User: The target is a 2Fe-2S iron-sulfur cluster-binding protein from Flavobacteriaceae.

Target sequence: MKKITIGESSFEFKKGTSMSDLYDFDTVIPFQCLKGRCGRCLVKTNYGDLGEITSKEKKLLKRLGFSIEEHRLLCQCTLEENSEVLPVLI

Starting nanobody, numbered sequentially along the chain: QVKLEESGGGLVQAGGSLRLSCAASGRIDLIFFVGWFRQTPGKERELVAAIAWNSDRTHYADSVKGRFTISRDNAKSTVYLQMNSLKPEDTAVYYCAAYDDRSGDIYWGPGTQVTVSS

Predicted structure:
């Protein structure tokens, strides 16, 4: 099991679990599209491994002006190691 | 659908301060966040600061942290950028932008020039 921490809340999943599964949990992240198109799941990464950034994730982050070195769209992530993210604009 | 109008730009000496305003009108119910971007000739437009429309969460580029403050006046539907300790490197055209997460559209203001002399 690996742990994802979102602000003050934590959740455990098997390694490789899609973070779109958080849609069914009570998190502060206002998931909507789950397809990397809307940007509502924008987070800043503190530490961990959330899998490879997708092409559409990279395109939207750059278009909105957020660095891909520090930010992810959580719905496009997989939980590969214990990780921590912070909400940005919610 | 969203109309943005910037004001407050101008010429200022290094170390000085300016306050930019971005007044939003029209379908402001569409806005997810407002950002200030800046652009110098020959460079890509960069995000300087952002504020959520429906919360007090903010984001700053590393180059402006501790010097710039973004804020919002809900009664006036206006977003501000307080720029302190200005440097010549801050010279740029500053644009406010509103992001509609439902359509994916970004609404841009016409921009305001900020010039910081040494």
């Amino acid at each position: 099991m690996k742990k994802i921490t979102i602000g003050e809340s934590s959740f455990e999943f098997k390694k490789g679990t899609s973070m779109s599964d958080l849609y069914d949990f009570d998190t502060v992240i206002p998931f909507q599209c789950l397809k990397g198109r809307c940007g509502r799941c924008l987070v800043k990464t503190n530490y961990g491994d959330l899998g490879e950034i997708t092409s559409k994730e990279k395109k939207l982050l750059k278009r909105l002006g957020f660095s891909i070195e520090e930010h992810r769209l959580l719905c496009q992530c997989t939980l590969e190691e214990n990780s921590e993210v912070l909400p940005v604009l919610i | 659908q969203v109309k943005l109008e910037e004001s407050g730009g101008g010429l200022v000496q290094a170390g000085g301060s300016l306050r930019l305003s971005c007044a939003a009108s029209g379908r402001i119910d569409l806005i997810f966040f407002v950002g200030w971007f800046r652009q110098t000739p020959g460079k890509e437009r960069e995000l300087v600061a952002a504020i959520a429309w429906n919360s007090d969460r903010t984001h700053y580029a590393d180059s402006v942290k501790g010097r710039f403050t973004i804020s919002r006046d809900n009664a006036k539907s206006t977003v501000y950028l307080q720029m302190n300790s200005l440097k010549p490197e801050d010279t740029a055209v500053y644009y406010c932008a509103a992001y509609d997460d439902r359509s994916g559209d970004i609404y841009w203001g016409p921009g305001t020039q900020v010039t910081v002399s040494s």

Reply: All structures and binding changes here are computed predictions, not measurements.

User: What is the verdict on swapping the nanobody's tyrosine 99 to methionine: tighter, looser or the same binding?

Reply: Much looser, the model predicts. Tyr99, in CDR3, hydrogen-bonds to the backbone of the target's Cys38 and packs against that residue and Leu64. With methionine, no reliable bound arrangement emerges. A flexible chain with neither ring nor hydroxyl probably cannot take over those jobs.

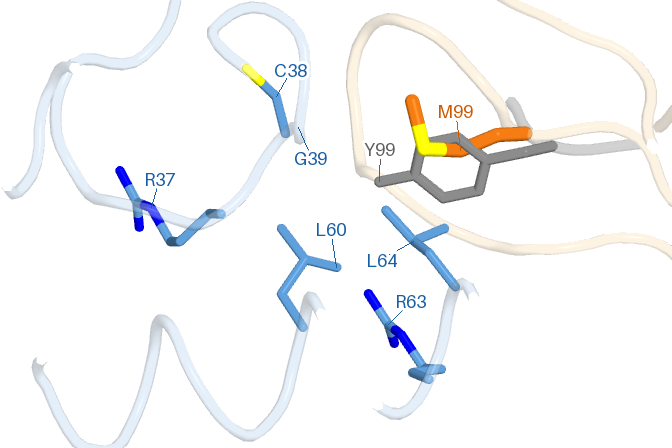
Tyrosine 99 to methionine near the target's Cys38 and Leu64, with the old side chain gray, the new one orange and target residues blue. Only one of the repeated predictions is pictured each time, with dashes for its possible hydrogen bonds; the description keeps to bonds found in a majority of the models.

User: Does phenylalanine 33 to tryptophan improve complementarity with the target?

Reply: No, predicted binding worsens. Phe33, in CDR1, rests on a hydrophobic patch formed by the target's Leu64, Phe66 and Leu89. Tryptophan reaches the same residues, but the nanobody's Arg57 loses touch with Leu89. The larger ring may crowd a site that phenylalanine already fills.

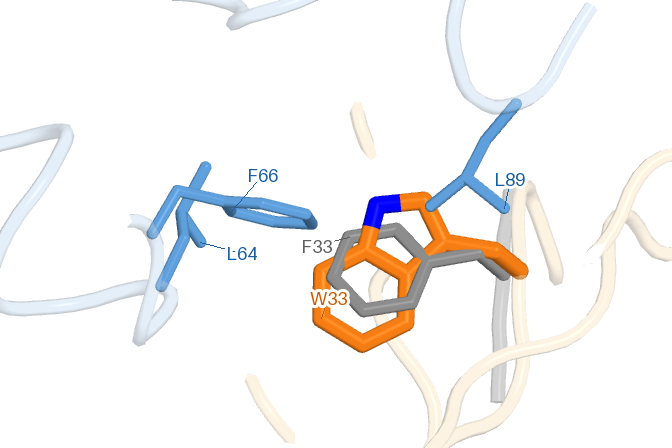
Phenylalanine 33 to tryptophan, with the target's Leu64, Phe66 and Leu89.

User: Is the phenylalanine 32 to glycine candidate a weaker or stronger partner?

Reply: Far weaker, by prediction. This CDR1 ring lies against the target's Arg40, and without it the model cannot place the nanobody with confidence. Aromatic faces pair well with arginine, so losing that surface is a plausible cause.

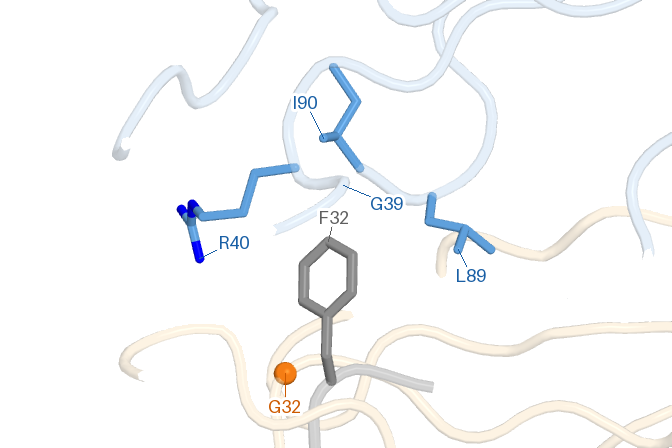
Phenylalanine 32 to glycine, with the target's Gly39, Arg40, Leu89 and Ile90.

User: Could aspartate 105 to asparagine weaken the interaction?

Reply: Unlikely; predicted binding stays similar. Asp105, in CDR3, only grazes the target's Arg63, and asparagine makes no lasting contact. The negative charge seems to contribute little here, so the starting design remains the parent sequence.

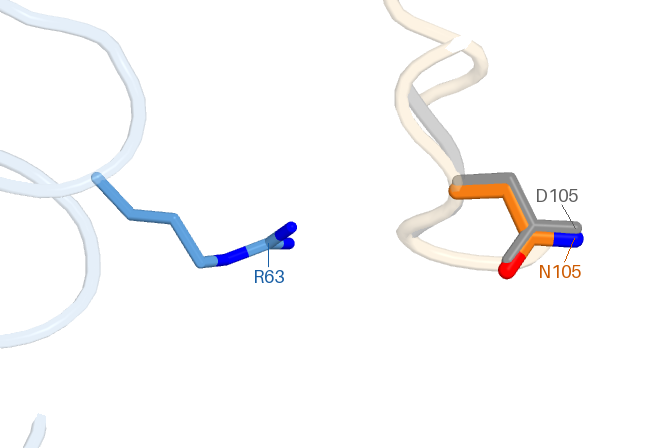
Aspartate 105 to asparagine, with the target's Arg63.

User: Tighter, looser or the same for serine 55 to threonine?

Reply: About the same in the model. Ser55, in CDR2, hydrogen-bonds to the backbone of the target's Ile90. Threonine, with its extra methyl, packs against Ile90 instead, and the nanobody's Asp101 gains contact with the target's Cys38. The gains may simply offset the lost bond, and the swap is not kept.

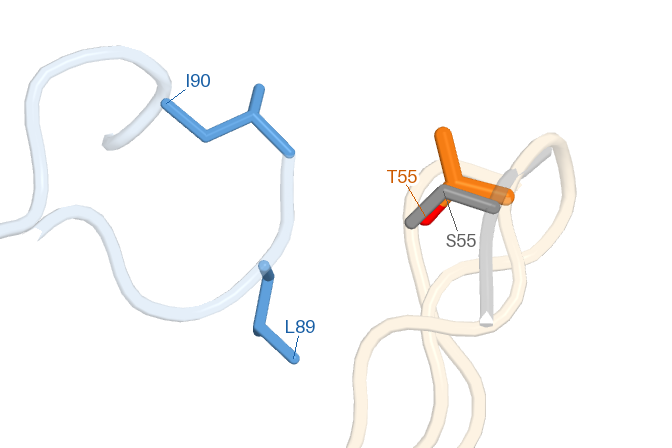
Serine 55 to threonine, with the target's Leu89 and Ile90.

User: Does tyrosine 99 to glycine make for a better fit?

Reply: No, predicted binding worsens sharply, and no dependable complex forms in the model. Glycine has no side chain to bond with the target's Cys38 or cover Leu64. Together with the methionine result, this suggests that Tyr99 anchors the interface.

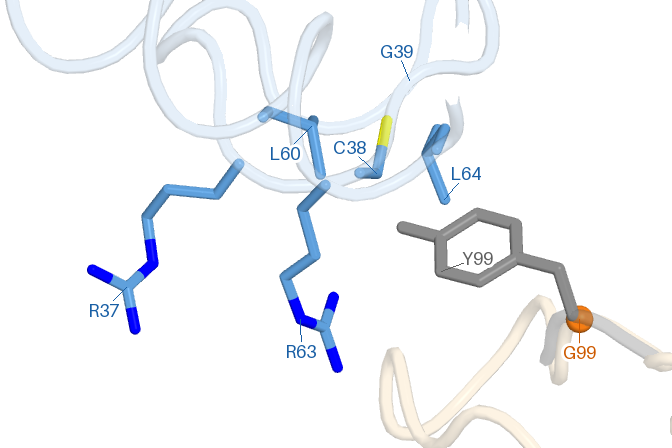
Tyrosine 99 to glycine, laid onto the earlier design's pose, with target residues including Cys38 and Leu64.

User: Does glycine 104 to tyrosine give a weaker or stronger partner?

Reply: Stronger, it appears from the prediction. Gly104, in CDR3, offers only a backbone hydrogen bond to the target's Arg63. Tyrosine keeps that bond and adds packing against the target's Arg37 and Cys38, while the backbone of the nanobody's Asp101 gains a hydrogen bond to the target's Gln32. Covering unused surface probably explains the gain. This candidate becomes the parent sequence.

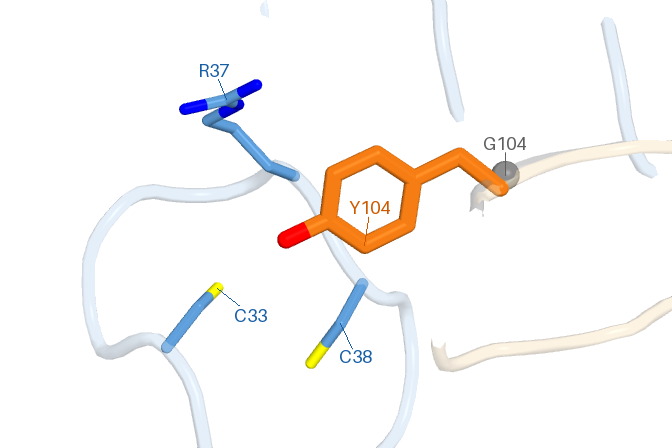
Glycine 104 to tyrosine, with the target's Cys33, Arg37 and Cys38.

User: Could alanine 52 to arginine weaken the interaction?

Reply: Yes, it is predicted to weaken it greatly. Ala52, in CDR2, sits against the target's Leu89, and with arginine the model finds no convincing way to dock. A long, charged side chain is probably a poor match for a close, hydrophobic spot suited to a methyl group.

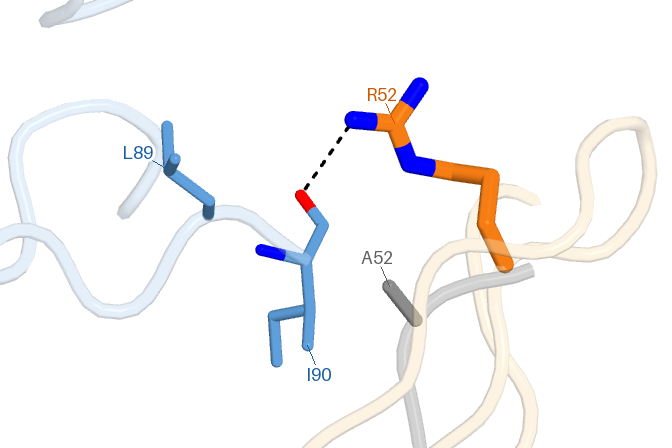
Alanine 52 to arginine, with the target's Leu89 and Ile90.

User: What is the verdict on phenylalanine 32 to isoleucine?

Reply: Much looser predicted binding. As with glycine, the binding arrangement becomes uncertain once the ring against the target's Arg40 is gone. Isoleucine is hydrophobic but branched, so the position seems to need a flat aromatic face, beyond mere greasy bulk.

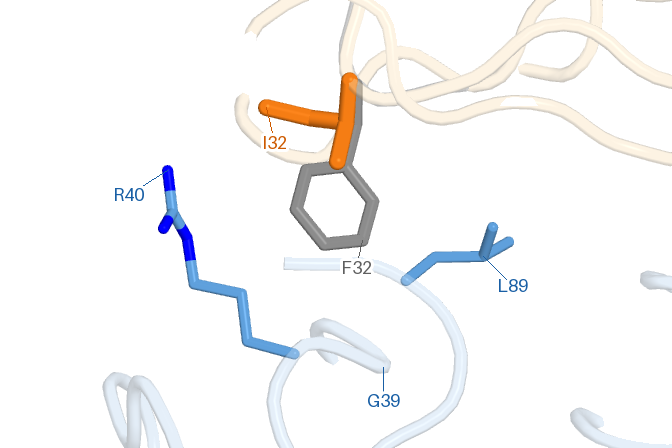
Phenylalanine 32 to isoleucine, with the target's Gly39, Arg40 and Leu89.

User: Does tyrosine 104 to glutamine improve complementarity?

Reply: No, predicted binding is essentially unchanged. Glutamine likewise packs against the target's Arg37 and Cys38 and keeps the backbone bond to Arg63. The bond from the nanobody's Asp101 to the target's Gln32 disappears at little apparent cost. Neither that bond nor an aromatic ring looks essential, though the parent sequence keeps Tyr104.

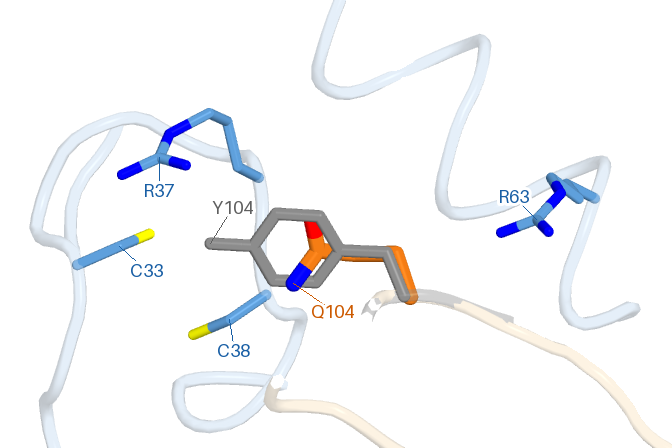
Tyrosine 104 to glutamine, with the target's Cys33, Arg37, Cys38 and Arg63.

User: Is the tyrosine 99 to phenylalanine candidate a weaker or stronger partner?

Reply: Weaker, the prediction indicates, though less drastically than with methionine or glycine. The ring still packs against the target's Cys38 and Leu64, but the hydrogen bond to the Cys38 backbone goes with the hydroxyl. In CDR2, Ser55 also loses its bond to the target's Ile90, and Arg57 its contact with Pro87. The ring seems enough to hold the nanobody in place, while the hydroxyl helps seat it.

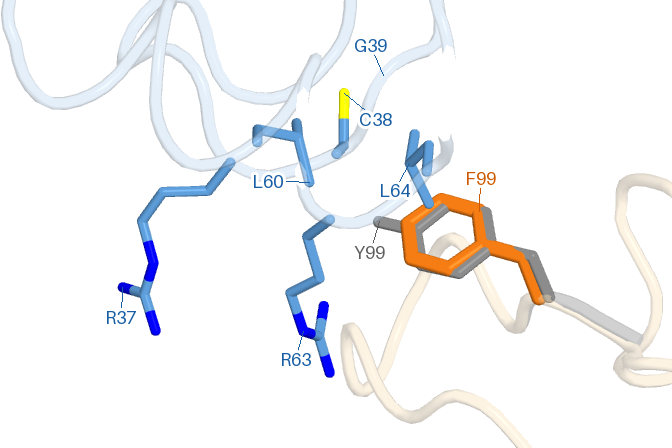
Tyrosine 99 to phenylalanine, with target residues including Cys38 and Leu64.

User: Could tyrosine 104 to leucine weaken the interaction?

Reply: Unlikely; it should stay similar, according to the model. Leucine preserves the packing on the target's Arg37 and Cys38 and the backbone bond to Arg63. Aromatic, polar and aliphatic side chains perform alike here, so reaching that surface seems to matter more than chemistry. Tyr104 stays.

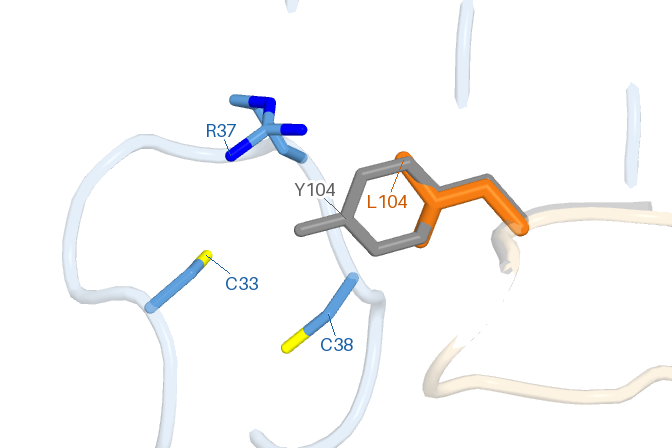
Tyrosine 104 to leucine, with the target's Cys33, Arg37 and Cys38.

User: Tighter, looser or the same for aspartate 101 to serine?

Reply: Tighter, the model predicts. Asp101, in CDR3, forms a salt bridge with the target's Arg40. Serine replaces it with a hydrogen bond, while still packing against Arg40 and keeping the backbone bond to the target's Gln32. Elsewhere, the target's Leu89 gains contact with the nanobody's Phe32 and loses it with Arg57. The contacts don't fully explain the gain, but a small neutral group may be easier to bury than a carboxylate. Ser101 joins Tyr104 in the parent sequence.

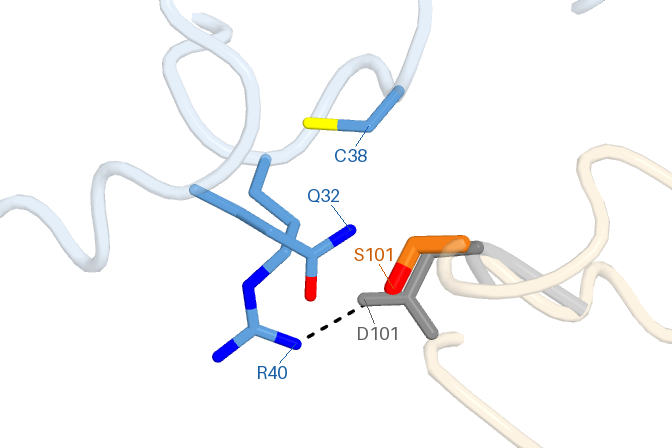
Aspartate 101 to serine, with the target's Gln32, Cys38 and Arg40.

User: Does arginine 57 to isoleucine improve the fit?

Reply: No, predicted binding worsens. Arg57, in CDR2, lies along the target's Pro87 and Val88 and hydrogen-bonds to the backbone of Ile90. Isoleucine touches Val88 and Leu89 but gives up Pro87 and the bond, and the nanobody's Phe32 comes away from Leu89. Even beside this hydrophobic stretch, arginine's reach and polar tip appear useful.

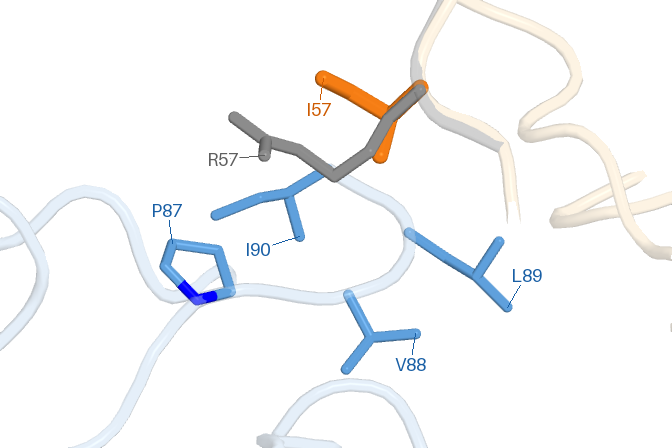
Arginine 57 to isoleucine, with the target's Pro87, Val88, Leu89 and Ile90.

User: Does arginine 102 to isoleucine make a weaker or stronger partner?

Reply: Apparently neither, in the prediction. Both side chains merely brush the target's Gln32, so this CDR3 position is probably too peripheral for its charge or shape to matter much. The parent sequence keeps Arg102.

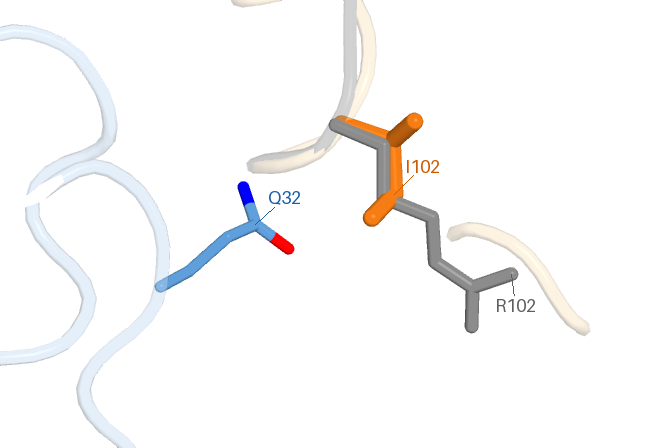
Arginine 102 to isoleucine, with the target's Gln32.

User: Could phenylalanine 33 to tyrosine weaken the interaction?

Reply: Yes, the model expects it to. Tyrosine still packs against the target's Phe66 and Leu89, but trades packing on Leu64 for a hydrogen bond to its backbone. The nanobody's framework residue Phe37 also loses contact with Leu64. As with tryptophan, a larger, more polar ring seems to disturb this hydrophobic patch, and the new bond does not compensate.

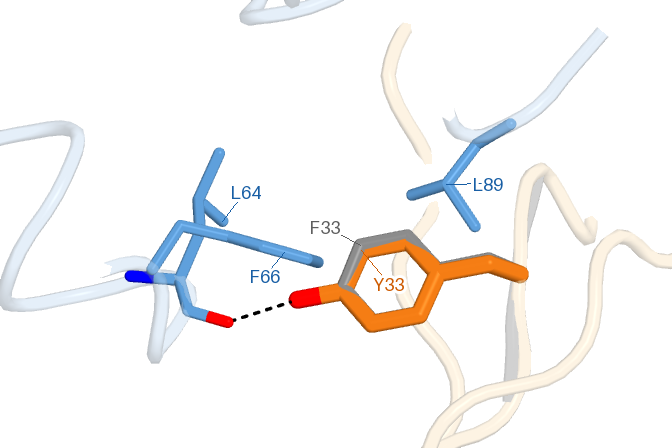
Phenylalanine 33 to tyrosine, with the target's Leu64, Phe66 and Leu89.

User: Which design comes out best overall?

Reply: The one carrying glycine 104 to tyrosine and aspartate 101 to serine. It is predicted to bind far better than the starting nanobody, with a confidently modelled interface.

Its sequence is: QVKLEESGGGLVQAGGSLRLSCAASGRIDLIFFVGWFRQTPGKERELVAAIAWNSDRTHYADSVKGRFTISRDNAKSTVYLQMNSLKPEDTAVYYCAAYDSRSYDIYWGPGTQVTVSS

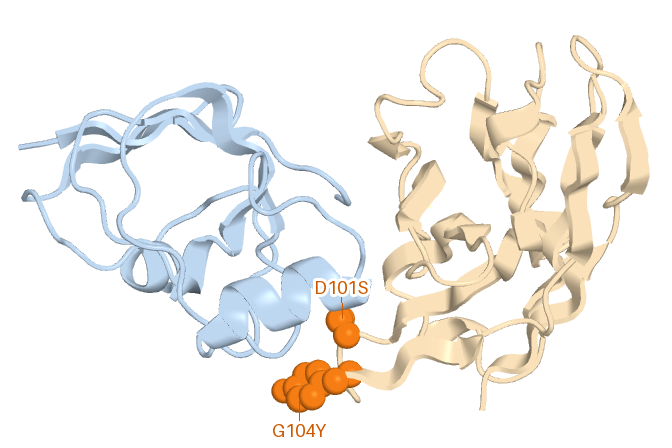
The whole final complex, with the target pale blue, the nanobody pale orange and the changed side chains, Ser101 and Tyr104, as orange spheres.

User: What does this target want from a binder?

Reply: The predictions favor aromatic anchors at three nanobody positions. Tyr99 supplies a ring for the target's Cys38 and Leu64 and a hydroxyl for the Cys38 backbone. Phe32 covers the target's Arg40, and Phe33 fits its Leu64, Phe66 and Leu89 patch. In CDR2, they favor small Ala52 against the target's Leu89 and long Arg57 reaching the Ile90 backbone.

The predicted gains lie in CDR3. Position 104 benefits from a side chain that reaches the target's Arg37 and Cys38, whether tyrosine, glutamine or leucine. At 101, small, neutral serine does better beside the target's Arg40 than aspartate, despite the lost salt bridge. Positions 55, 102 and 105 tolerate the swaps tried.

The predictions argue against removing the ring at 32 or 99, dropping the hydroxyl at 99, making the ring at 33 larger or more polar, putting charged bulk at 52, and trading Arg57 for a shorter hydrophobic side chain.